Client: The target is the KfrA N-terminal DNA-binding domain-containing protein from Shewanellaceae, and the binder is an 86-residue minibinder. The structures and every change in binding discussed here are computed; none has been measured at the bench.

Target sequence: MSATDQVVNAACIISVQNKTPSIALLKSRLGSSVPIPTLIQGLQRFKSMDRNERASLIQQISQQVSPPLSTPPLTSASDKEESNLNIELQKLQAQVQQLITTNTDLENRIQKLELEQKKEHK

Starting binder sequence: SEYEKRMKIRILIIATEELLEALAKGEDVREPVAFLRDQLREALENFEFSDELRRAYERFKEYAEKGDVRGLRRILRRLLRILRRA

Folding the sequences together gives this model.
């Protein structure tokens, strides 16, 4: 995967999060391993893609198992004993994963019920 | 080198335009502000620029720190004017 391709993928992820891709956000996500001129080139390529190309790439990215980036910006505890926080964090992450799975399943069930309700009224 | 200065100017213009767009959309600007601040500092440290750019940089930091959105938009437009002439 080329560096430009990595930039386009990152721009797609930022866009899915309802944010406007920018070189600042791309730099923050990709770090210093990608030169800023490459960030500009990839962002320009992303912006030149048509609707269908973007949708296809976003679907590809969604199918790749992106581990849930457990973004715990919450705990700012730089205390002496961070080992216990790591254990608590892992427990929270497992609970969040379980809730996400359940929520997705419930949404699918609701869609099915709504579809069956439509058939009843036909 | 002149090549490096020109590239830095282009980066600054793009970052400024993107920050103006983020402000207009009401998006979180913390990362774009920090990025532009760092790039302006680097540019002023490594290359010769007008005093006008240095003063605009100081104003930009002031408005960003205060959260003065109207002032921030004004100074960003001035930055673009200065950079496009450089």
């Amino acid at each position: 995967m080329s560096a430009t391709d990595q930039v386009v993928n990152a721009a797609c992820i930022i866009s899915v999060q309802n944010k406007t891709p920018s070189i600042a956000l791309l730099k923050s996500r990709l770090g210093s391993s990608v030169p800023i001129p490459t960030l500009i080139q990839g962002l320009q390529r992303f912006k030149s893609m048509d609707r269908n190309e973007r949708a296809s790439l976003i679907q590809q990215i969604s199918q790749q198992v992106s581990p849930p980036l457990s973004t715990p910006p919450l705990t700012s505890a730089s205390d002496k004993e961070e080992s216990n926080l790591n254990i608590e964090l892992q427990k929270l992450q497992a609970q969040v994963q379980q809730l996400i799975t359940t929520n997705t399943d419930l949404e699918n069930r609701i869609q099915k019920l709504e579809l069956e309700q439509k058939k009843e009224h036909k | 080198s002149e090549y490096e200065k020109r590239m830095k100017i282009r980066i600054l213009i793009i970052a400024t335009e993107e920050l103006l767009e983020a402000l207009a959309k009401g998006e979180d600007v913390r990362e774009p502000v920090a990025f532009l601040r760092d790039q302006l500092r680097e540019a002023l440290e490594n290359f010769e620029f007008s005093d006008e750019l240095r003063r605009a940089y100081e104003r930009f930091k002031e408005y960003a720190e205060k959260g003065d959105v109207r002032g921030l938009r004004r100074i960003l437009r001035r930055l673009l004017r200065i950079l496009r002439r450089a």

Client: The first mutant pairs E31T with P32D, at neighbouring positions on the binder's helix 2. Classify it as affinity-enhancing, affinity-reducing or neutral toward the target.

Consultant: Affinity-enhancing, by prediction, so both edits carry forward into the parent sequence. Before the change, the binder's Glu31 lies against the target's Leu25 and hydrogen-bonds to its Ser28, while Pro32 touches only Ala24. Afterwards Thr31 gives up the Ser28 bond but covers both Ala24 and Leu25, and Asp32 keeps Ala24 and adds a hydrogen bond to the target's Ser22. A likely reason is that Asp offers Ser22 a polar partner, which Pro's side chain cannot. The two edits arrive together, so neither can claim the gain alone.

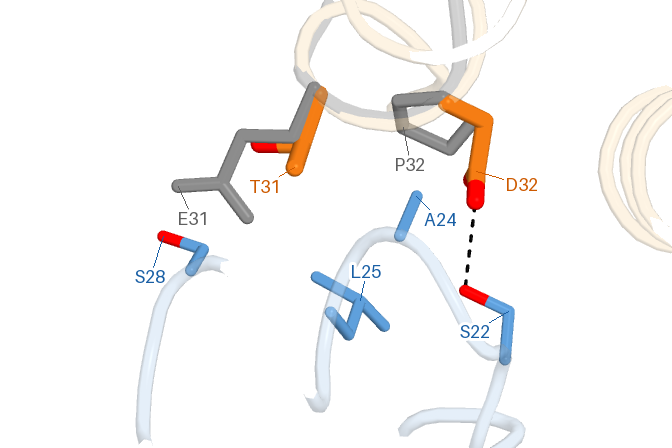
Close-up of E31T and P32D, with the old side chains in gray, the new ones in orange and the target's Ser22, Ala24, Leu25 and Ser28 in blue. These views use one predicted model apiece and draw its polar contacts as dashes; the description keeps to bonds found in a majority of the models.

Client: Next, I11F and E18G, both on helix 1. Is binding to the target enhanced by this mutant?

Consultant: No, it is predicted to be greatly diminished, and the parent sequence stays as it is. In the parent, Ile11 sits against the target's Ile36. Glu18 rests on Ser22 and Ile23 and hydrogen-bonds to the backbone of Ile23. The model finds no placement of the mutant it can trust, so there are no new contacts to read. One inference is that Gly18, having no side chain, cannot replace what Glu18 does. Whether the bulkier Phe11 also hurts is left open.

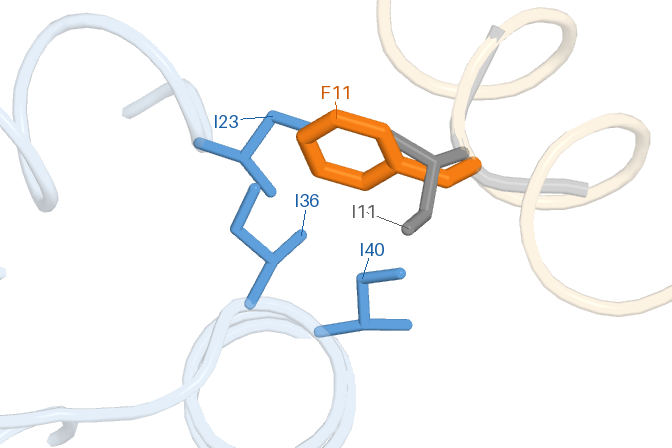
Close-up of I11F, laid onto the earlier design's pose, with the target's Ile23, Ile36 and Ile40.

Client: Now I14W on helix 1 with Q39N on helix 2. After these edits, how well does the binder bind?

Consultant: Probably far less well than before, so neither edit is kept. Ile14 nestles against two target isoleucines, Ile23 and Ile40, whereas Gln39 has only a marginal contact with Ile36. Again the mutant has no reliable predicted pose. Trp is much larger than Ile, and may be too big for the space beside those isoleucines. Gln39 has less to lose, but the pair is tested only as a unit.

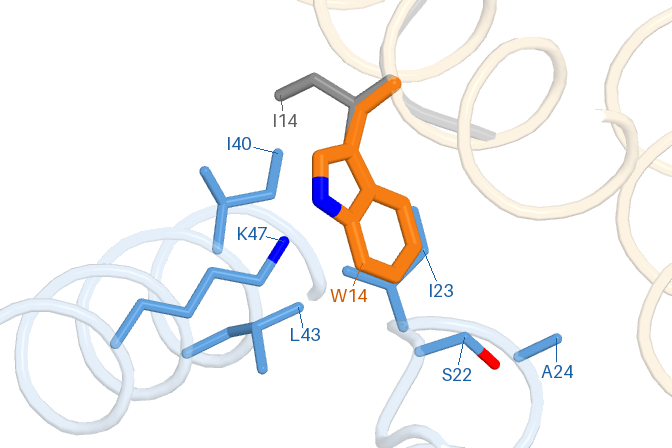
Close-up of I14W, laid onto the earlier design's pose, with the target's Ser22, Ile23, Ala24, Ile40, Leu43 and Lys47.

Client: The next mutant has E18L on helix 1 and F35E on helix 2. Rate it: helps, hurts or neutral?

Consultant: Hurts, and badly, according to the prediction; the parent sequence is unchanged. Phe35 has the broadest greasy contact in the parent, touching the target's Ile23, Ala24, Lys27 and Ile36. Glu18 supplies the hydrogen bond to the Ile23 backbone. The mutant loses any dependable pose. The swaps plausibly put each chemistry in the wrong place: a charge where Phe meets mostly nonpolar side chains, and a greasy Leu where a polar group is bonding. The separate costs cannot be told apart.

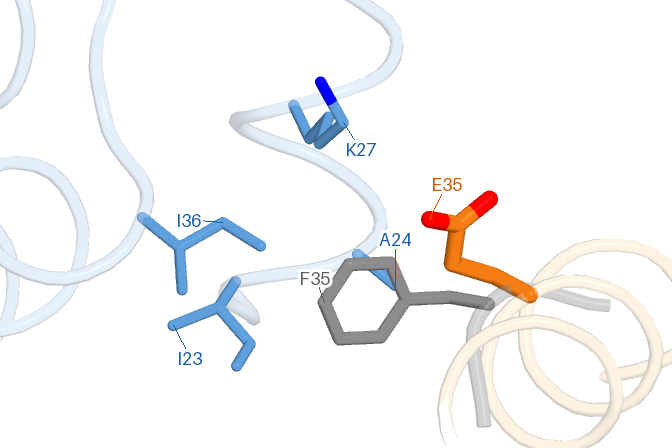
Close-up of F35E, laid onto the earlier design's pose, with the target's Ile23, Ala24, Lys27 and Ile36.

Client: If the binder carried A15V on helix 1 and E27S in the loop between helices 1 and 2, would its binding to the target get stronger?

Consultant: No, it is expected to weaken instead, and the parent sequence stands. Val15 does gain a fuller contact with the target's Ile23, which Ala15 only grazes. But Glu27 makes two hydrogen bonds to Thr20, one to its side chain and one to its backbone, and Ser27 holds no lasting contact at all. Met7, elsewhere on helix 1, also loses its contact with Pro37. Ser is shorter and uncharged, so it may simply fall short of Thr20.

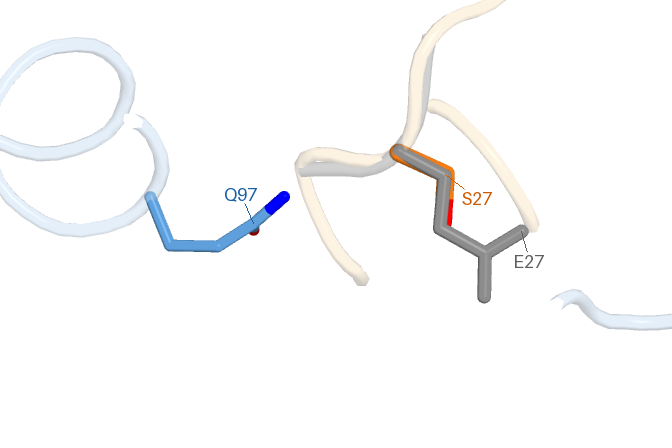
Close-up of E27S, with the old binder laid onto the new pose and the target's Gln97 drawn.

Client: Gain, loss or no change from D32S and F35Y, both on helix 2?

Consultant: A large loss, by prediction, so Asp32 and Phe35 stay. Asp32 hydrogen-bonds to the target's Ser22 and touches Ala24; Phe35 covers Ile23, Ala24, Lys27 and Ile36. No trustworthy pose emerges for the mutant. Tyr keeps the aromatic ring but adds a hydroxyl, which may be unwelcome in such a nonpolar setting. Ser32 also removes a negative charge, and the prediction does not say which edit matters more.

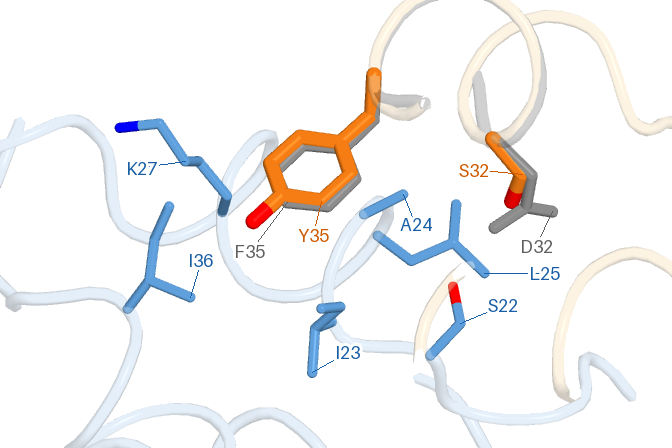
Close-up of F35Y and D32S, laid onto the earlier design's pose, with the target's Ser22, Ile23, Ala24, Leu25, Lys27 and Ile36.

Client: Classify the mutant with K25Q, near the end of helix 1, and T31Q on helix 2: affinity-enhancing, affinity-reducing or neutral?

Consultant: Affinity-reducing, as predicted, and the parent sequence holds. Lys25 hydrogen-bonds to the target's Thr20, but Gln25 only brushes it. Thr31 spans Ala24 and Leu25, while Gln31 keeps just Leu25. Neighbouring Asp32 also loses its touch on Ala24. Gln is longer and more polar than Thr, which may suit this small greasy patch less well, though the lost Lys25 bond could account for the drop too.

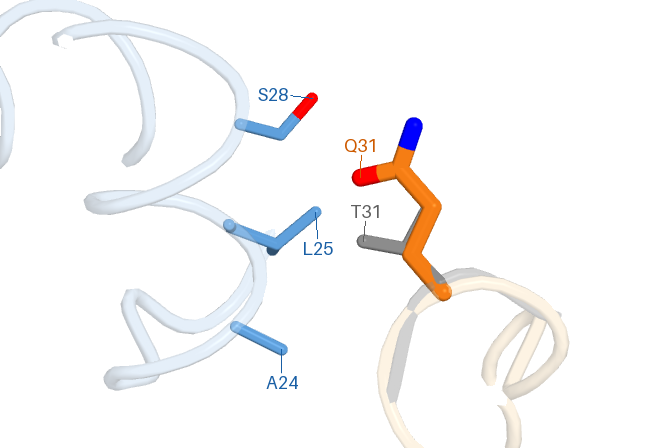
Close-up of T31Q in the mutant with K25Q, with the target's Ala24, Leu25 and Ser28.

Client: What if T31Q comes with K25H instead? Is binding to the target enhanced?

Consultant: No, it is diminished in the prediction, and neither edit is adopted. This time His25 keeps the hydrogen bond to the target's Thr20, so losing that bond cannot be the explanation. Gln31 has only faint contact with Ala24, Leu25 and Ser28, where Thr31 sits firmly on the first two. That makes Gln31 a reasonable suspect in both mutants that carry it, but a cost from His25 is not excluded.

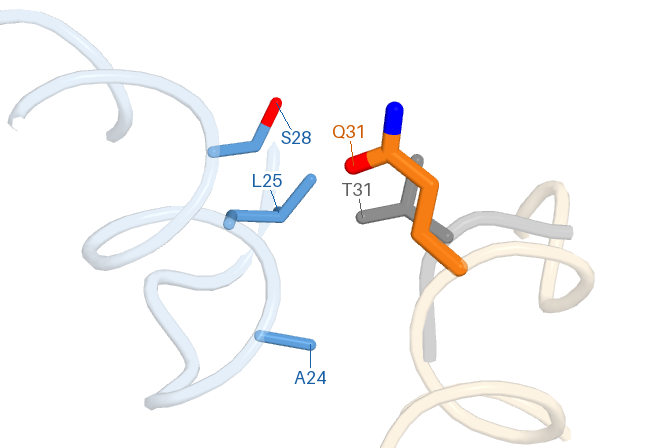
Close-up of T31Q in the mutant with K25H, with the target's Ala24, Leu25 and Ser28.

Client: Next come E27K in the loop and D32N on helix 2. After these edits, how well does the binder bind?

Consultant: Probably less well than before, so the parent sequence remains. Lys27 trades both of Glu27's hydrogen bonds to Thr20 for one to the backbone of the target's Asn18. Asn32 retains the bond to Ser22 but loses contact with Ala24. The whole pose shifts, and the binder's Asp28 picks up a contact with Leu25 that does not make up the difference. Reversing the charge at position 27 probably disturbs the arrangement around Thr20.

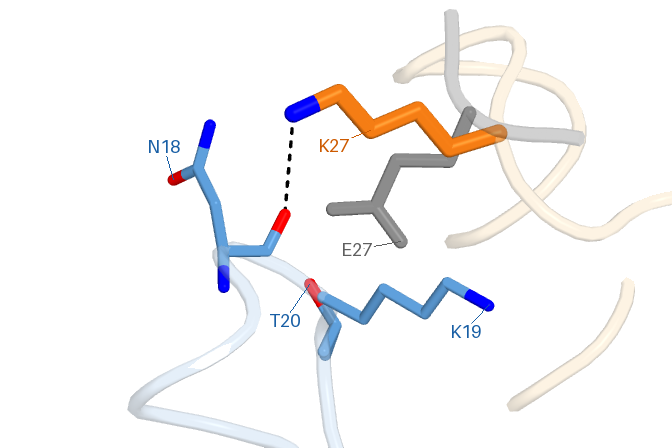
Close-up of E27K, with the target's Asn18, Lys19 and Thr20.

Client: Rate T31I on helix 2 together with E58R on helix 3: helps, hurts or neutral?

Consultant: Neutral, by prediction. With no gain to bank, the parent sequence keeps Thr31 and Glu58. Ile31 covers the same two target residues as Thr31, Ala24 and Leu25. Position 58 has no steady contact with the target before or after, so even a reversed charge changes nothing visible there. Thr and Ile are both compact and branched, which may be why they are interchangeable here.

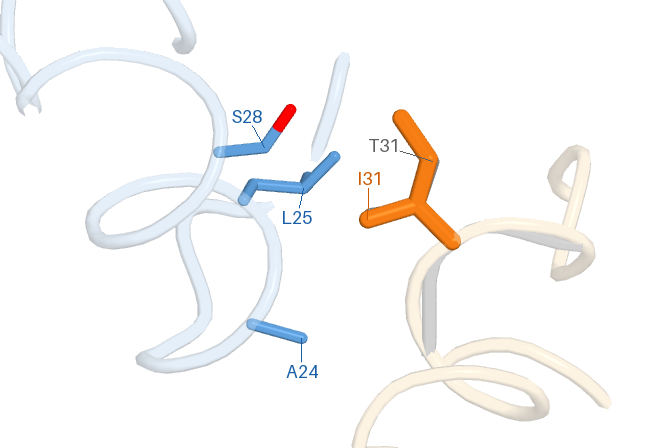
Close-up of T31I, with the old binder laid onto the new pose and the target's Ala24, Leu25 and Ser28.

Client: If the binder carried E21N on helix 1 and F35N on helix 2, would its binding to the target get stronger?

Consultant: No, it would weaken severely, the prediction says, and both edits are dropped. Glu21 has only a slight contact with the target's Thr20 in the parent, whereas Phe35 reaches Ile23, Ala24, Lys27 and Ile36. The mutant's pose cannot be relied on. Asn is small and polar, a poor substitute for a large aromatic ring among nonpolar neighbours, so F35N is the likelier culprit, though the pair does not prove it.

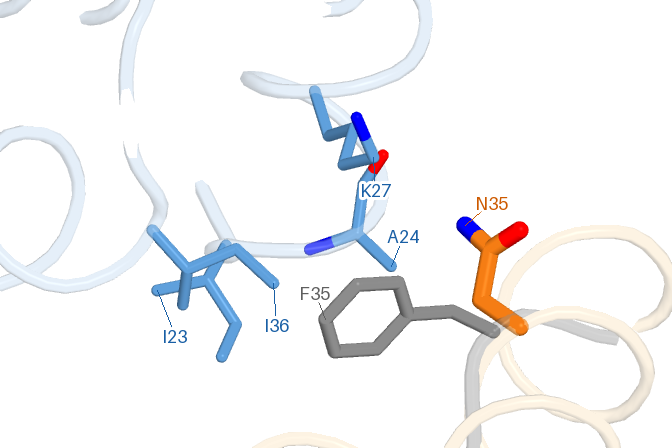
Close-up of F35N, laid onto the earlier design's pose, with the target's Ile23, Ala24, Lys27 and Ile36.

Client: Gain, loss or no change from A15N and E18D, both on helix 1?

Consultant: A large loss, as modelled, and the parent sequence does not move. Ala15 makes light contact with the target's Ile23; Glu18 touches Ser22 and Ile23 and bonds to the Ile23 backbone. Asp keeps Glu's charge on a shorter side chain, and Asn15 puts a polar group near Ile23. Either might hurt, but without a confident pose the contacts do not explain the size of the fall.

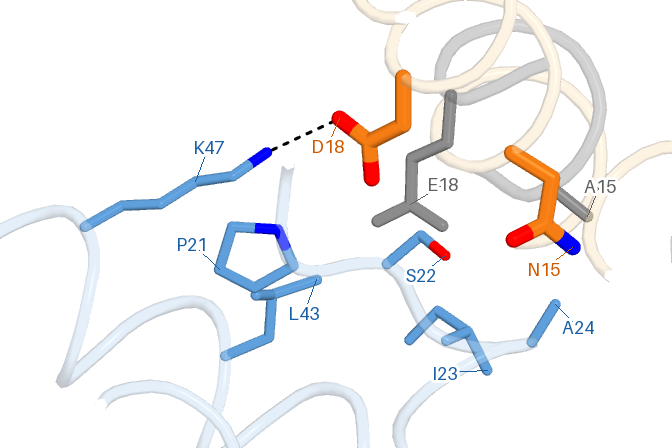
Close-up of E18D and A15N, with the target's Pro21, Ser22, Ile23, Ala24, Leu43 and Lys47.

Client: Classify the mutant with R10G on helix 1 and E27R in the loop: affinity-enhancing, affinity-reducing or neutral?

Consultant: Strongly affinity-reducing, by prediction, so Arg10 and Glu27 remain. Arg10 lightly touches the target's Ile40 and Gln44, and Gly10 keeps only a trace of Gln44. Arg27 loses both bonds to Thr20 and ends up near the target's Lys27. Two positive charges repel, which probably counts against this edit. The binder also settles in a different pose, so the loss cannot be pinned on one residue.

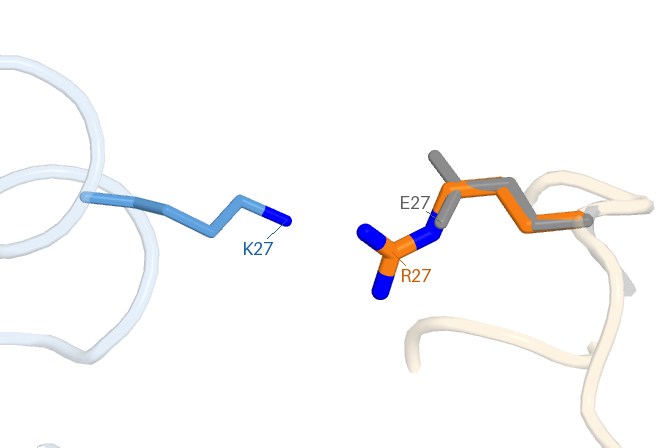
Close-up of E27R, with the old binder laid onto the new pose and the target's Lys27.

Client: A milder change at that loop position is E27Q, here with Q39S on helix 2. Is binding to the target enhanced?

Consultant: No, it is predicted to be diminished, and the parent sequence stays. Gln27 is close to Glu in size but uncharged. It keeps the hydrogen bond to Thr20's side chain and loses the one to its backbone. Ser39 gives up the light contact Gln39 has with Ile36. The missing backbone bond is the more likely cause, since the contact at position 39 is so slight to begin with.

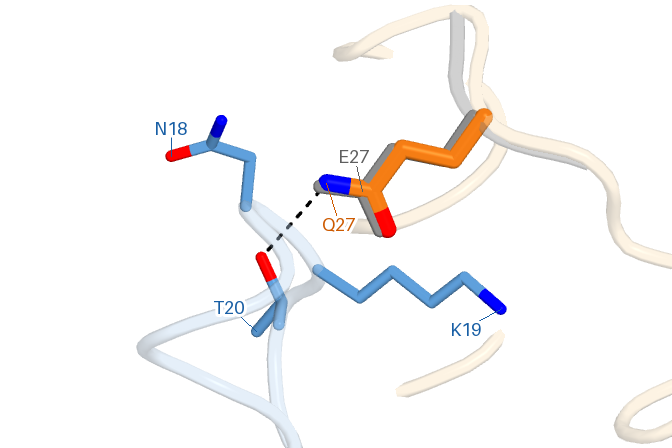
Close-up of E27Q, with the target's Asn18, Lys19 and Thr20.

Client: Then R10Y on helix 1 with T31R on helix 2. After these edits, how well does the binder bind?

Consultant: Probably far less well than before, and neither edit is kept. The contacts alone suggest otherwise: Tyr10 rests on the target's Ile40 and hydrogen-bonds to Gln44, while Arg31 lies along Leu25 and Ser28 and bonds to Ser28. Only Ala24 drops out at position 31. These contacts do not explain the result, which is a reminder that a longer contact list need not mean a better predicted binder.

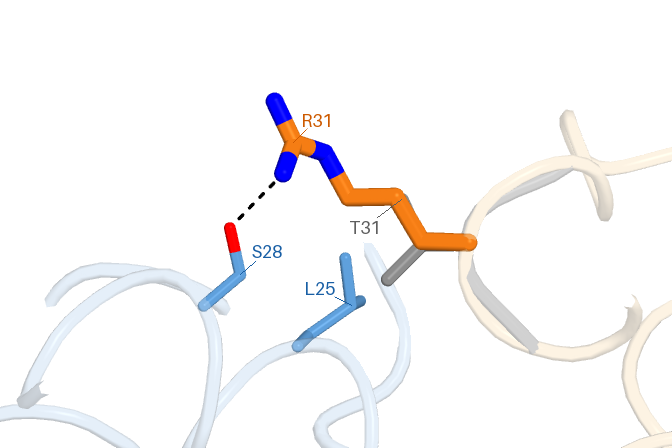
Close-up of T31R, with the old binder laid onto the new pose and the target's Leu25 and Ser28.

Client: Now I14V and E18N, both on helix 1. Rate the mutant: helps, hurts or neutral?

Consultant: Helps, by prediction, and both edits join the parent sequence. Val14 still touches the target's Ile23 and Ile40, and Asn18 keeps Ser22 and the hydrogen bond to the Ile23 backbone. Around them, Ile11 gains Ile40, and Glu21 now sits on Thr20 and forms a salt bridge with Lys47; Asp32 loses Ala24 but not its bond to Ser22. The slimmer Val may let helix 1 settle better, though the two edits are not separated.

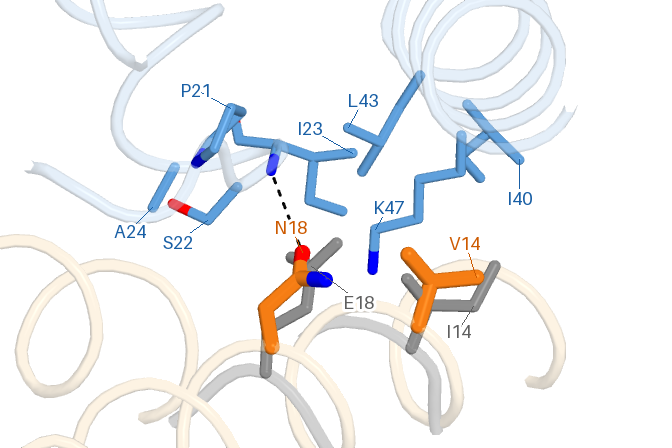
Close-up of E18N and I14V, with the target's Pro21, Ser22, Ile23, Ala24, Ile40, Leu43 and Lys47.

Client: Which design is the overall best, then?

Consultant: This last mutant, which carries E31T, P32D, I14V and E18N and is predicted to bind far better than the starting design.

Final binder sequence: SEYEKRMKIRILIVATENLLEALAKGEDVRTDVAFLRDQLREALENFEFSDELRRAYERFKEYAEKGDVRGLRRILRRLLRILRRA

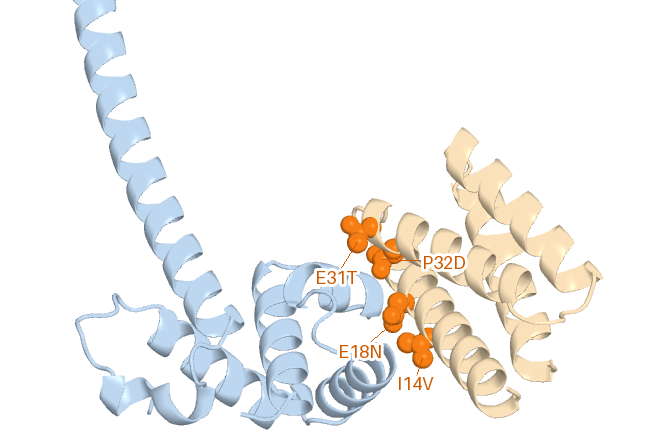
The whole final complex, with the target in pale blue, the binder in pale orange and the side chains that differ from the start as orange spheres.

Client: What does this target want from a binder?

Consultant: The predictions favor a greasy core with polar contacts around it. At position 35, keep Phe against Ile23, Ala24, Lys27 and Ile36: Glu, Tyr and Asn all appear in mutants that fall sharply, though always with a second edit. At 14, a compact aliphatic side chain suits Ile23 and Ile40; Val sits in a winning pair, Trp in a failing one. Ile11 and Met7 add nonpolar contact with Ile36, Ile40 and Pro37.

Position 18 needs a polar side chain that reaches the Ile23 backbone. Asn and Glu do so, while Gly, Leu and Asp occur only in poor pairs, and Asp's failure shows that polarity alone is not enough. At 27, keep Glu for Thr20; Ser, Lys, Arg and Gln all come with losses. Lys25 also serves Thr20, Asp32 bonds to Ser22, and Glu21 can pair its charge with Lys47.

Position 31 favors something small and branched, Thr or Ile, over Gln or Arg. Avoid oversized side chains at 14, polar or charged ones at 35, and positive charge at 27 near the target's Lys27. Because every mutant here changes two positions at once, these are leanings to test one edit at a time.